Researcher: What is the target, and where is its site?

Modeller: It is a class I SAM-dependent methyltransferase from Burkholderiaceae, possibly a single domain of it. The site is mostly helical, with strands and loops alongside. Every structure and outcome here is a computed prediction, not a laboratory measurement.

Researcher: The target sequence is: MSFSTRYSQYYDLFYHEKNYKAEAAFVTDLLGRYGIVSGHLMDLGCGTGRHAAELAATGFSVSGIDMSFDMLARADARRTSLPGTVAKRLKFQQGDARSVRTEELYDAVVSLFHVASYQTTNADFMAMCHTAATHLPRSGLFLFDCWYGPAVLADPPKVRIKRATSDETAVIRIAEPLMRPHENTVTVNYTIMMTDGKTQCVETVLETHVMRYMFKPEVELMLDLSGFEVLDSVRWMGGELSAADLSATFVARKR

The starting nanobody, numbered sequentially rather than by an antibody scheme, is: DVQLQESGGGSVQAGGSLTLSCTASGLTNDYYFLGWYRQAPGKERELIATIASDGTARYKDSVQGRFIITRDNTGDNTKSTVTLQMNRLKPEDTAVYYCNTADVETDEQTWGQGTRVTVSS

Predicted complex (target, then binder):
């Protein structure tokens, strides 16, 4: 799927207030709990590189992978905006999380901000797990978050309107979800209206995203079948995972 | 203010080459994204090539192997020249080509006027 340039700008605008530093600190602390305190990370689905940059700032070398040319162009620009010591620890490569093969091994593979939930079939999710396994030595870690099924079922997603504004652009995003419980997926139809601050021209983009909400037993089974031992499942950003948590974090070790 | 000055467009027969140039001045931050976009008749504007300040280049599949983007930051970070060498041109490369910068953190963009490239069969 190709993204318009204005769509990439919208993505950064909507998520610039997300606390990527705190999220990277959580990821770093969780990796450290299971023995990875430094080394080389693969970031599957890195987007514009905000998590990768924060992880590199903590001392890791990070190889970010994403399918989107536009996202990676922005990730490159972000890298060059960083201090040289941090920038040299970042690199970005185009690839599909299900099939990319570098010729390197990593101390850990991370996949953040629900990239795993875009793997809507068992085959796709297991392909992502196999990508992680191929890039890890024995005892390497695979860490990812996903949309957590118990919370989604208890409080299903609703129509939502979100607005963001900068000097250059005003954005309205309308999200219209449709539940498909037999598949454990939600189809979200987005209408994104972007107004140019200088010309007042409006560009409208329609997108459909299908996301899978996931349950602990199925995730653990698919990880086990992919050669991983599940070490932990916790609330995203910390704490004991409960049925009310919208995002779950899994840590698995390659056997 | 960031200023973009484009040059190098024109008409060429299929298989030919053209070189586009863009001089960016007034850069006040280290966070600029410099790229080339094109807009074919009846189509949306698309990003086709980018280059980071350290020289890292990326290309859309449709131009990979045929187009080469380079960047020269002569003197200081407030001025940059970006060149797009277009080889083995095809009629489908006919478009208006735009130079663009964007601030990575603010999403503020500056566009060139555009330069027309026409490739005849």
């Amino acid at each position: 799927m190709s993204f318009s340039t204005r769509y990439s700008q919208y993505y950064d605008l909507f998520y610039h207030e997300k606390n990527y530093k705190a999220e990277a600190a959580f990821v770093t602390d969780l990796l450290g709990r299971y023995g990875i305190v430094s080394g080389h990370l693969m970031d599957l689905g890195c987007g514009t590189g905000r998590h990768a940059a924060e992880l590199a700032a903590t001392g890791f070398s990070v190889s970010g992978i994403d399918m989107s040319f536009d996202m990676l162009a922005r990730a490159d620009a972000r890298r060059t905006s960083l201090p040289g010591t941090v920038a040299k620890r970042l690199k970005f490569q185009q690839g599909d999380a299900r099939s990319v093969r570098t010729e390197e091994l990593y101390d850990a593979v991370v996949s953040l901000f629900h990239v795993a939930s875009y793997q809507t079939t068992n085959a796709d999710f297991m392909a992502m797990c196999h990508t992680a396994a191929t890039h890890l030595p024995r005892s390497g870690l695979f860490l990812f978050d996903c949309w957590y099924g118990p919370a989604v079922l208890a409080d299903p997603p609703k129509v939502r309107i979100k607005r963001a504004t900068s000097d250059e652009t005003a954005v309205i995003r309308i999200a219209e979800p449709l539940m498909r419980p037999h598949e454990n997926t939600v189809t979200v139809n987005y209408t994104i209206m972007m107004t140019d601050g200088k010309t007042q021209c409006v560009e409208t983009v329609l997108e459909t995203h299908v996301m899978r909400y996931m349950f602990k037993p199925e995730v653990e089974l698919m990880l086990d079948l992919s050669g991983f031992e599940v070490l932990d499942s916790v609330r995203w950003m910390g704490g004991e995972l409960s049925a009310a948590d919208l995002s779950a974090t899994f840590v698995a070790r390659k056997r | 203010d960031v200023q973009l000055q484009e040059s190098g467009g024109g008409s060429v027969q299929a298989g030919g080459s053209l070189t586009l140039s863009c001089t960016a001045s007034g850069l006040t931050n280290d966070y600029y994204f410099l790229g080339w976009y094109r807009q074919a008749p009846g189509k949306e504007r698309e990003l086709i090539a980018t280059i980071a300040s350290d020289g890292t280049a990326r290309y859309k599949d449709s131009v990979q192997g045929r187009f080469i983007i380079t960047r020269d930051n002569t003197g200081d970070n407030t001025k940059s020249t970006v060149t797009l060498q277009m080889n083995r041109l095809k009629p489908e490369d006919t478009a208006v080509y735009y130079c663009n910068t964007a601030d990575v953190e603010t999403d503020e963009q500056t566009w060139g006027q555009g330069t027309r490239v026409t490739v005849s069969s």

What about Y31L, D54W and R58W together?

Modeller: Binder Tyr31 rests on target Ser81, and Asp54 pairs with Arg79. Arg58 lies against the target's Phe69 and Leu72, forms a salt bridge with Asp76 and hydrogen-bonds to the Phe92 backbone. The mutant underperforms by far in silico, with no reliable pose. Losing both salt bridges may be responsible.

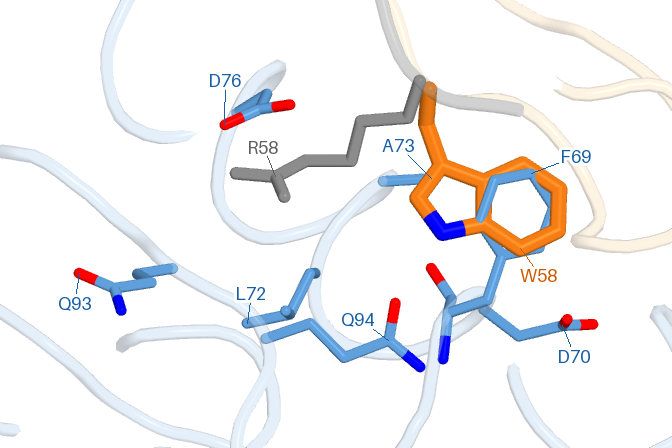
R58W overlaid on the earlier pose near target Phe69 and Asp76, with the old side chain gray, the new one orange and target residues blue. Here and below, any dashes link polar atoms that lie close in one sampled model; some don't hold up in repeat predictions, and the text doesn't count them.

Researcher: And D54E with E105S?

Modeller: Binder Asp54 meets target Arg79 and Thr80, while Glu105 in CDR3 pairs with target Arg50. In silico this greatly underperforms the start, and its placement is uncertain. Glutamate keeps the charge at 54, so its extra length or the lost Arg50 pairing could be the cause.

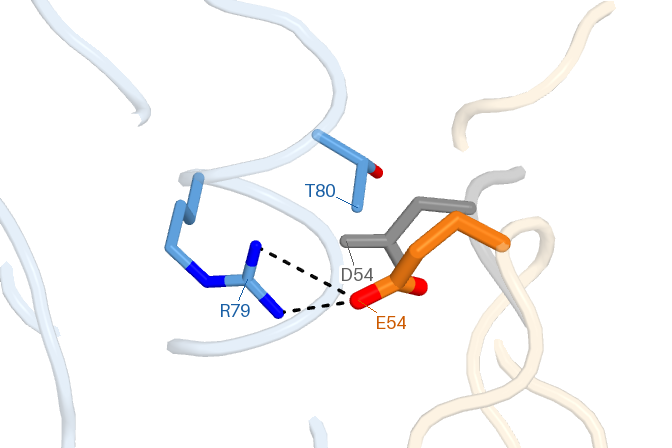
D54E beside target Arg79 and Thr80.

Researcher: How about S53E and R58G?

Modeller: In the binder's CDR2, Ser53 hydrogen-bonds to target Thr80, and Arg58 reaches Asp76. The pair underperforms heavily in silico, without a dependable pose. Glycine offers no side chain to replace arginine's contacts, though Glu53 may also interfere.

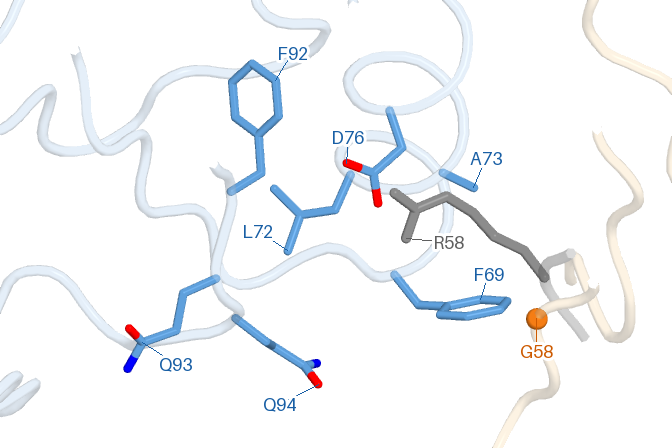
R58G near target Phe69, Leu72 and Asp76.

Researcher: What do D30R and E108R do?

Modeller: Binder Asp30 in CDR1 has no lasting contact, and Glu108 in CDR3 sits against target Glu168, a like charge. This mutant outperforms the start in silico and becomes the running best. Arg108 forms a salt bridge with Glu168, while Arg30 stays free. Turning repulsion into attraction is the likely gain.

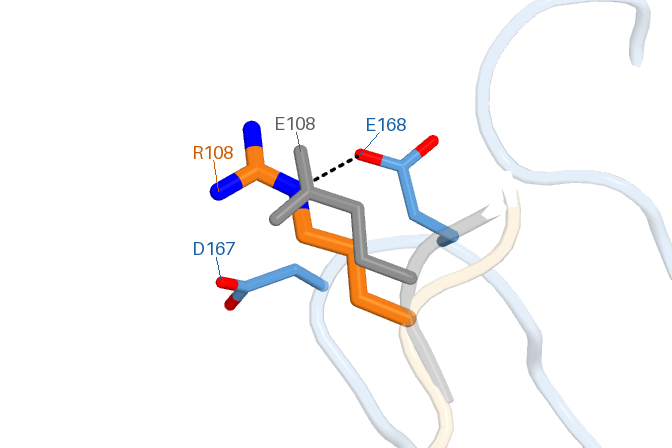
E108R beside target Asp167 and Glu168.

Researcher: On that design, A52G and D107N?

Modeller: Binder Ala52 touches target Asp76, and Asp107 pairs with target Arg74 near Asp12. Together the mutations underperform in silico. Gly52 loses its contact, Asn107 only grazes its neighbours, and Arg58 rests less closely on Asp76. Reduced packing and the missing salt bridge could both contribute.

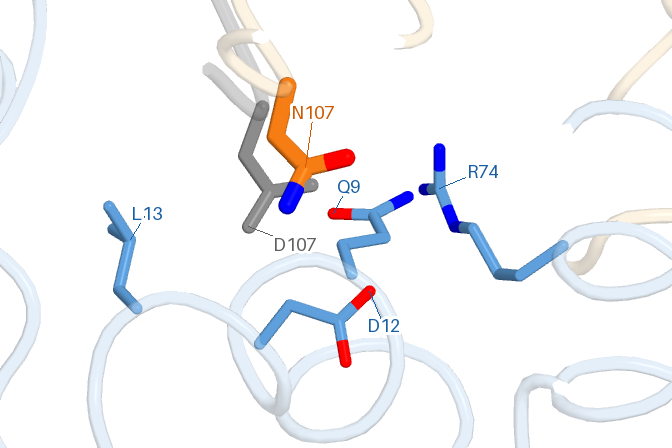
D107N near target Asp12 and Arg74.

Researcher: What about R58H with V104Q?

Modeller: Binder Arg58 spans target Phe69 to Asp76, and Val104 lies on target Ala77 and Arg78. The mutant underperforms the running best in silico. His58 hydrogen-bonds to Asp76, and Gln104 to Arg78 and Ser81, but the pose shifts and binder Asp54 loses Arg79. The new hydrogen bonds apparently cannot make up for the lost salt bridges.

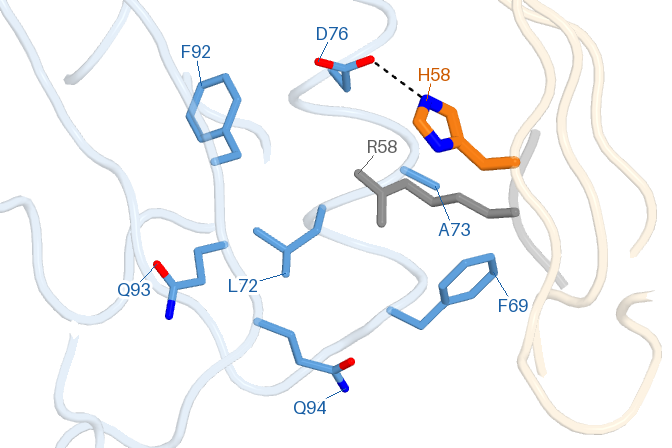
R58H near target Phe69, Ala73 and Asp76.

Researcher: And F33L with D107E?

Modeller: Binder Phe33 in CDR1 covers target Ala73 and Ala77, and Asp107 pairs with Arg74. In silico the combination outperforms, so both mutations carry forward. Leu33 adds contact with Arg74, Glu107 keeps the salt bridge, and binder Arg108 switches from Glu168 to Asp167. Leucine may fit the helix more closely, though neither mutation is isolated.

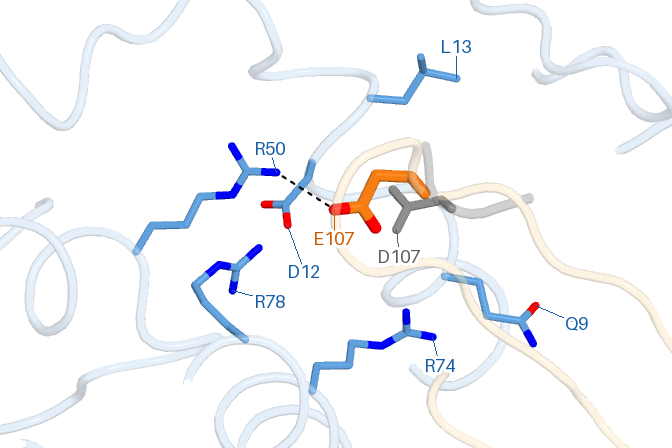
D107E near target Asp12 and Arg74.

Researcher: How do A52V and A102L fare?

Modeller: Binder Ala52 contacts target Asp76, while Ala102 in CDR3 hardly reaches target Arg74. They outperform in silico, giving a new running best. Val52 extends to Ala77 and Thr80, and Leu102 settles against Arg74. Fuller nonpolar packing seems to outweigh the hydrogen bonds that binder Ser53 and Gln109 give up.

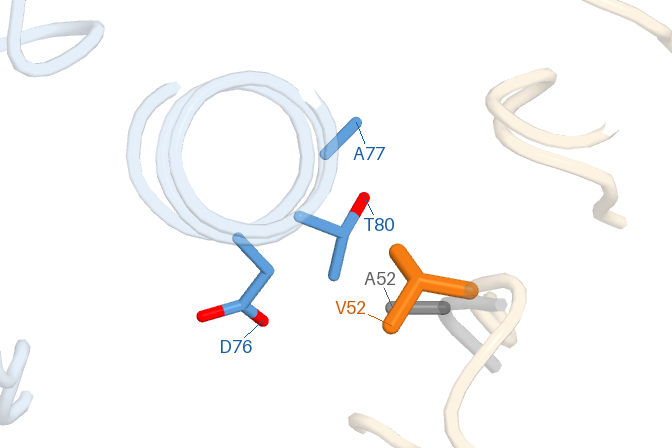
A52V beside target Asp76, Ala77 and Thr80.

Researcher: What happens with R58W and V104I?

Modeller: Binder Arg58 still pairs with target Asp76, and Val104 meets Ala77 and Arg78. This mutant underperforms by a wide margin in silico and finds no convincing pose. Isoleucine is a modest change, so I suspect the bulky, uncharged tryptophan more.

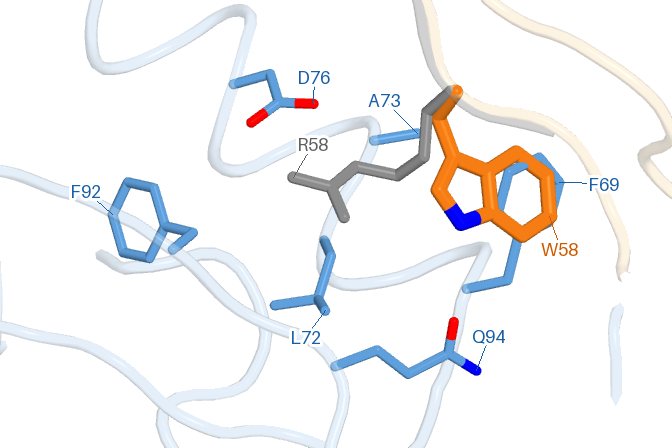
R58W overlaid on the earlier pose near target Phe69, Leu72 and Asp76.

Researcher: And R108N with Q109K?

Modeller: Binder Arg108 pairs with target Asp167, and here Gln109 hydrogen-bonds to the target's Gln9 backbone. The result is about level in silico, so the running best stays. Asn108 merely brushes the acidic loop, and Lys109 approaches positively charged Arg74. Those contacts do not explain why so little changes.

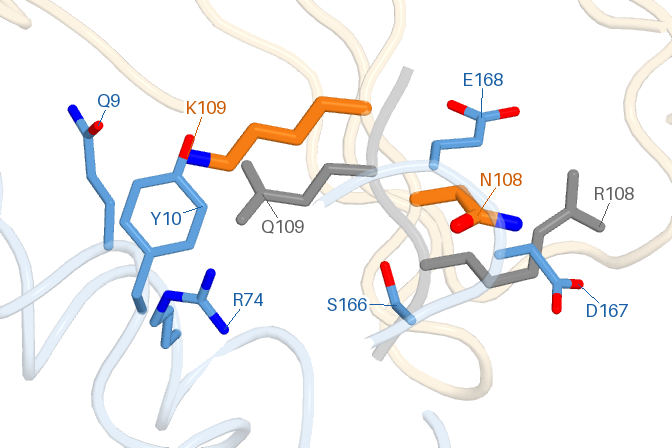
Q109K and R108N near target Gln9, Arg74 and Asp167.

Researcher: What about Y59W and E107V?

Modeller: Binder Tyr59 in CDR2 skims target Phe69, and Glu107 lies against like-charged target Asp12. The mutant roughly ties in silico and is not kept. Trp59 remains peripheral, while Val107 contacts Asp12 and Leu13 and makes a backbone hydrogen bond to Ser166. These contacts may offset whatever the charge provided.

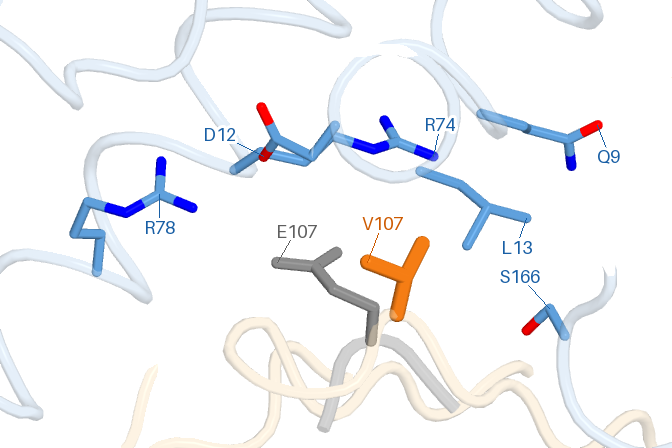
E107V near target Asp12, Leu13 and Ser166.

Researcher: And R58L with R108Y?

Modeller: These binder arginines pair with target Asp76 and Asp167, respectively. Replacing them underperforms severely in silico, leaving the pose unresolved. Since the mutant with Asn108 holds level, losing Arg58 is the likelier cause, although tyrosine could bring its own problem.

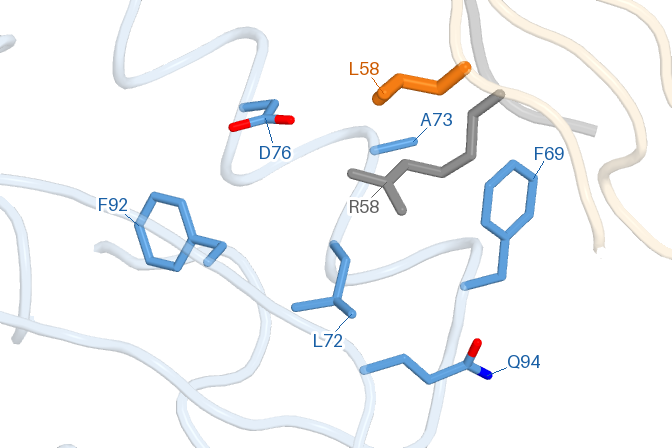
R58L near target Phe69, Leu72 and Asp76.

Researcher: How about Y31R, Y32H and S53A?

Modeller: Binder Tyr31 lies on target Thr80 and Ser81, Tyr32 has no consistent partner, and Ser53 only grazes Thr80. The trio outperforms in silico and becomes the running best. Arg31 touches Ser81, while His32 and Ala53 contribute little directly. Binder Arg30 gains backbone hydrogen bonds to Thr80 and Ser81, and Gln109 gains one to Asp167. The benefit may therefore come from how the loops settle.

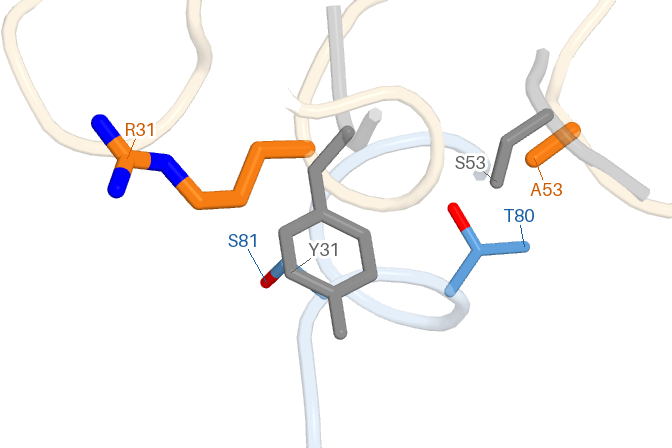
Y31R and S53A beside target Thr80 and Ser81.

Researcher: And L33Y with R58Y?

Modeller: Binder Leu33 covers target Ala73, Arg74 and Ala77, and Arg58 engages Asp76 and the Phe92 backbone. In silico the mutant underperforms dramatically. Tyr33 loses Ala73. Tyr58 keeps Phe69 and hydrogen-bonds to Asp76, but lacks the salt bridge and the Leu72 and Phe92 contacts. Binder Val52 and Thr56 also lose contacts, suggesting that the rings disturb the fit along the helix.

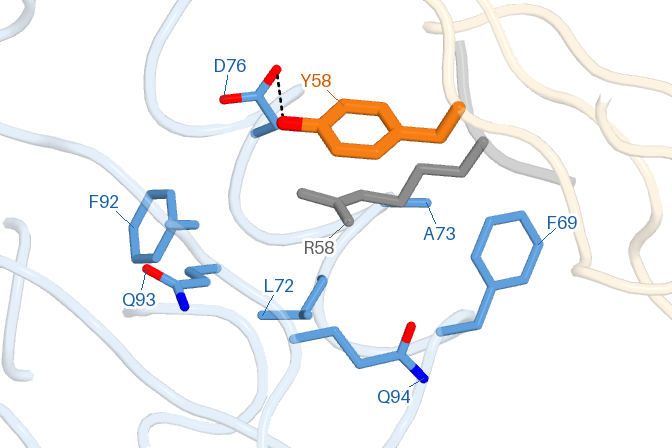
R58Y near target Phe69, Leu72 and Asp76.

Researcher: Which design is best overall?

Modeller: The one carrying D30R, Y31R, Y32H, F33L, A52V, S53A, A102L, D107E and E108R. It far outperforms the start in silico, with a confidently predicted interface.

Its sequence is: DVQLQESGGGSVQAGGSLTLSCTASGLTNRRHLLGWYRQAPGKERELIATIVADGTARYKDSVQGRFIITRDNTGDNTKSTVTLQMNRLKPEDTAVYYCNTLDVETERQTWGQGTRVTVSS

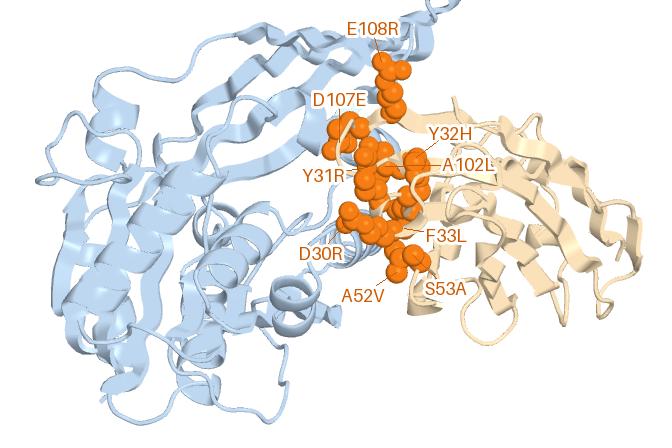
The final complex, with the target pale blue, the binder pale orange and side chains that differ from the start as orange spheres.

Researcher: What does this target want from a binder?

Modeller: The predictions favor close coverage of the target helix from Phe69 to Ser81. Binder Arg58 appears central, combining packing, a salt bridge to Asp76 and a hydrogen bond to the Phe92 backbone. Every mutant replacing it underperforms, though each also carries another mutation.

Around it, they favor aliphatic side chains in the binder: Leu33, Val52, Leu102 and Val104 against the target's Ala73, Arg74, Ala77 and neighbours. Binder Asp54 and Thr56 supply acidic and hydrogen-bonding partners for Arg79, and Glu105, which meets Arg50 at the start, seems worth keeping. Binder positions 107 and 108 look more tolerant, with glutamate facing Arg74 and arginine facing Asp167 in the best design.

The predictions argue against an acid at 108 beside the target's acidic loop, against shrinking 52 to glycine, and most consistently against giving up Arg58.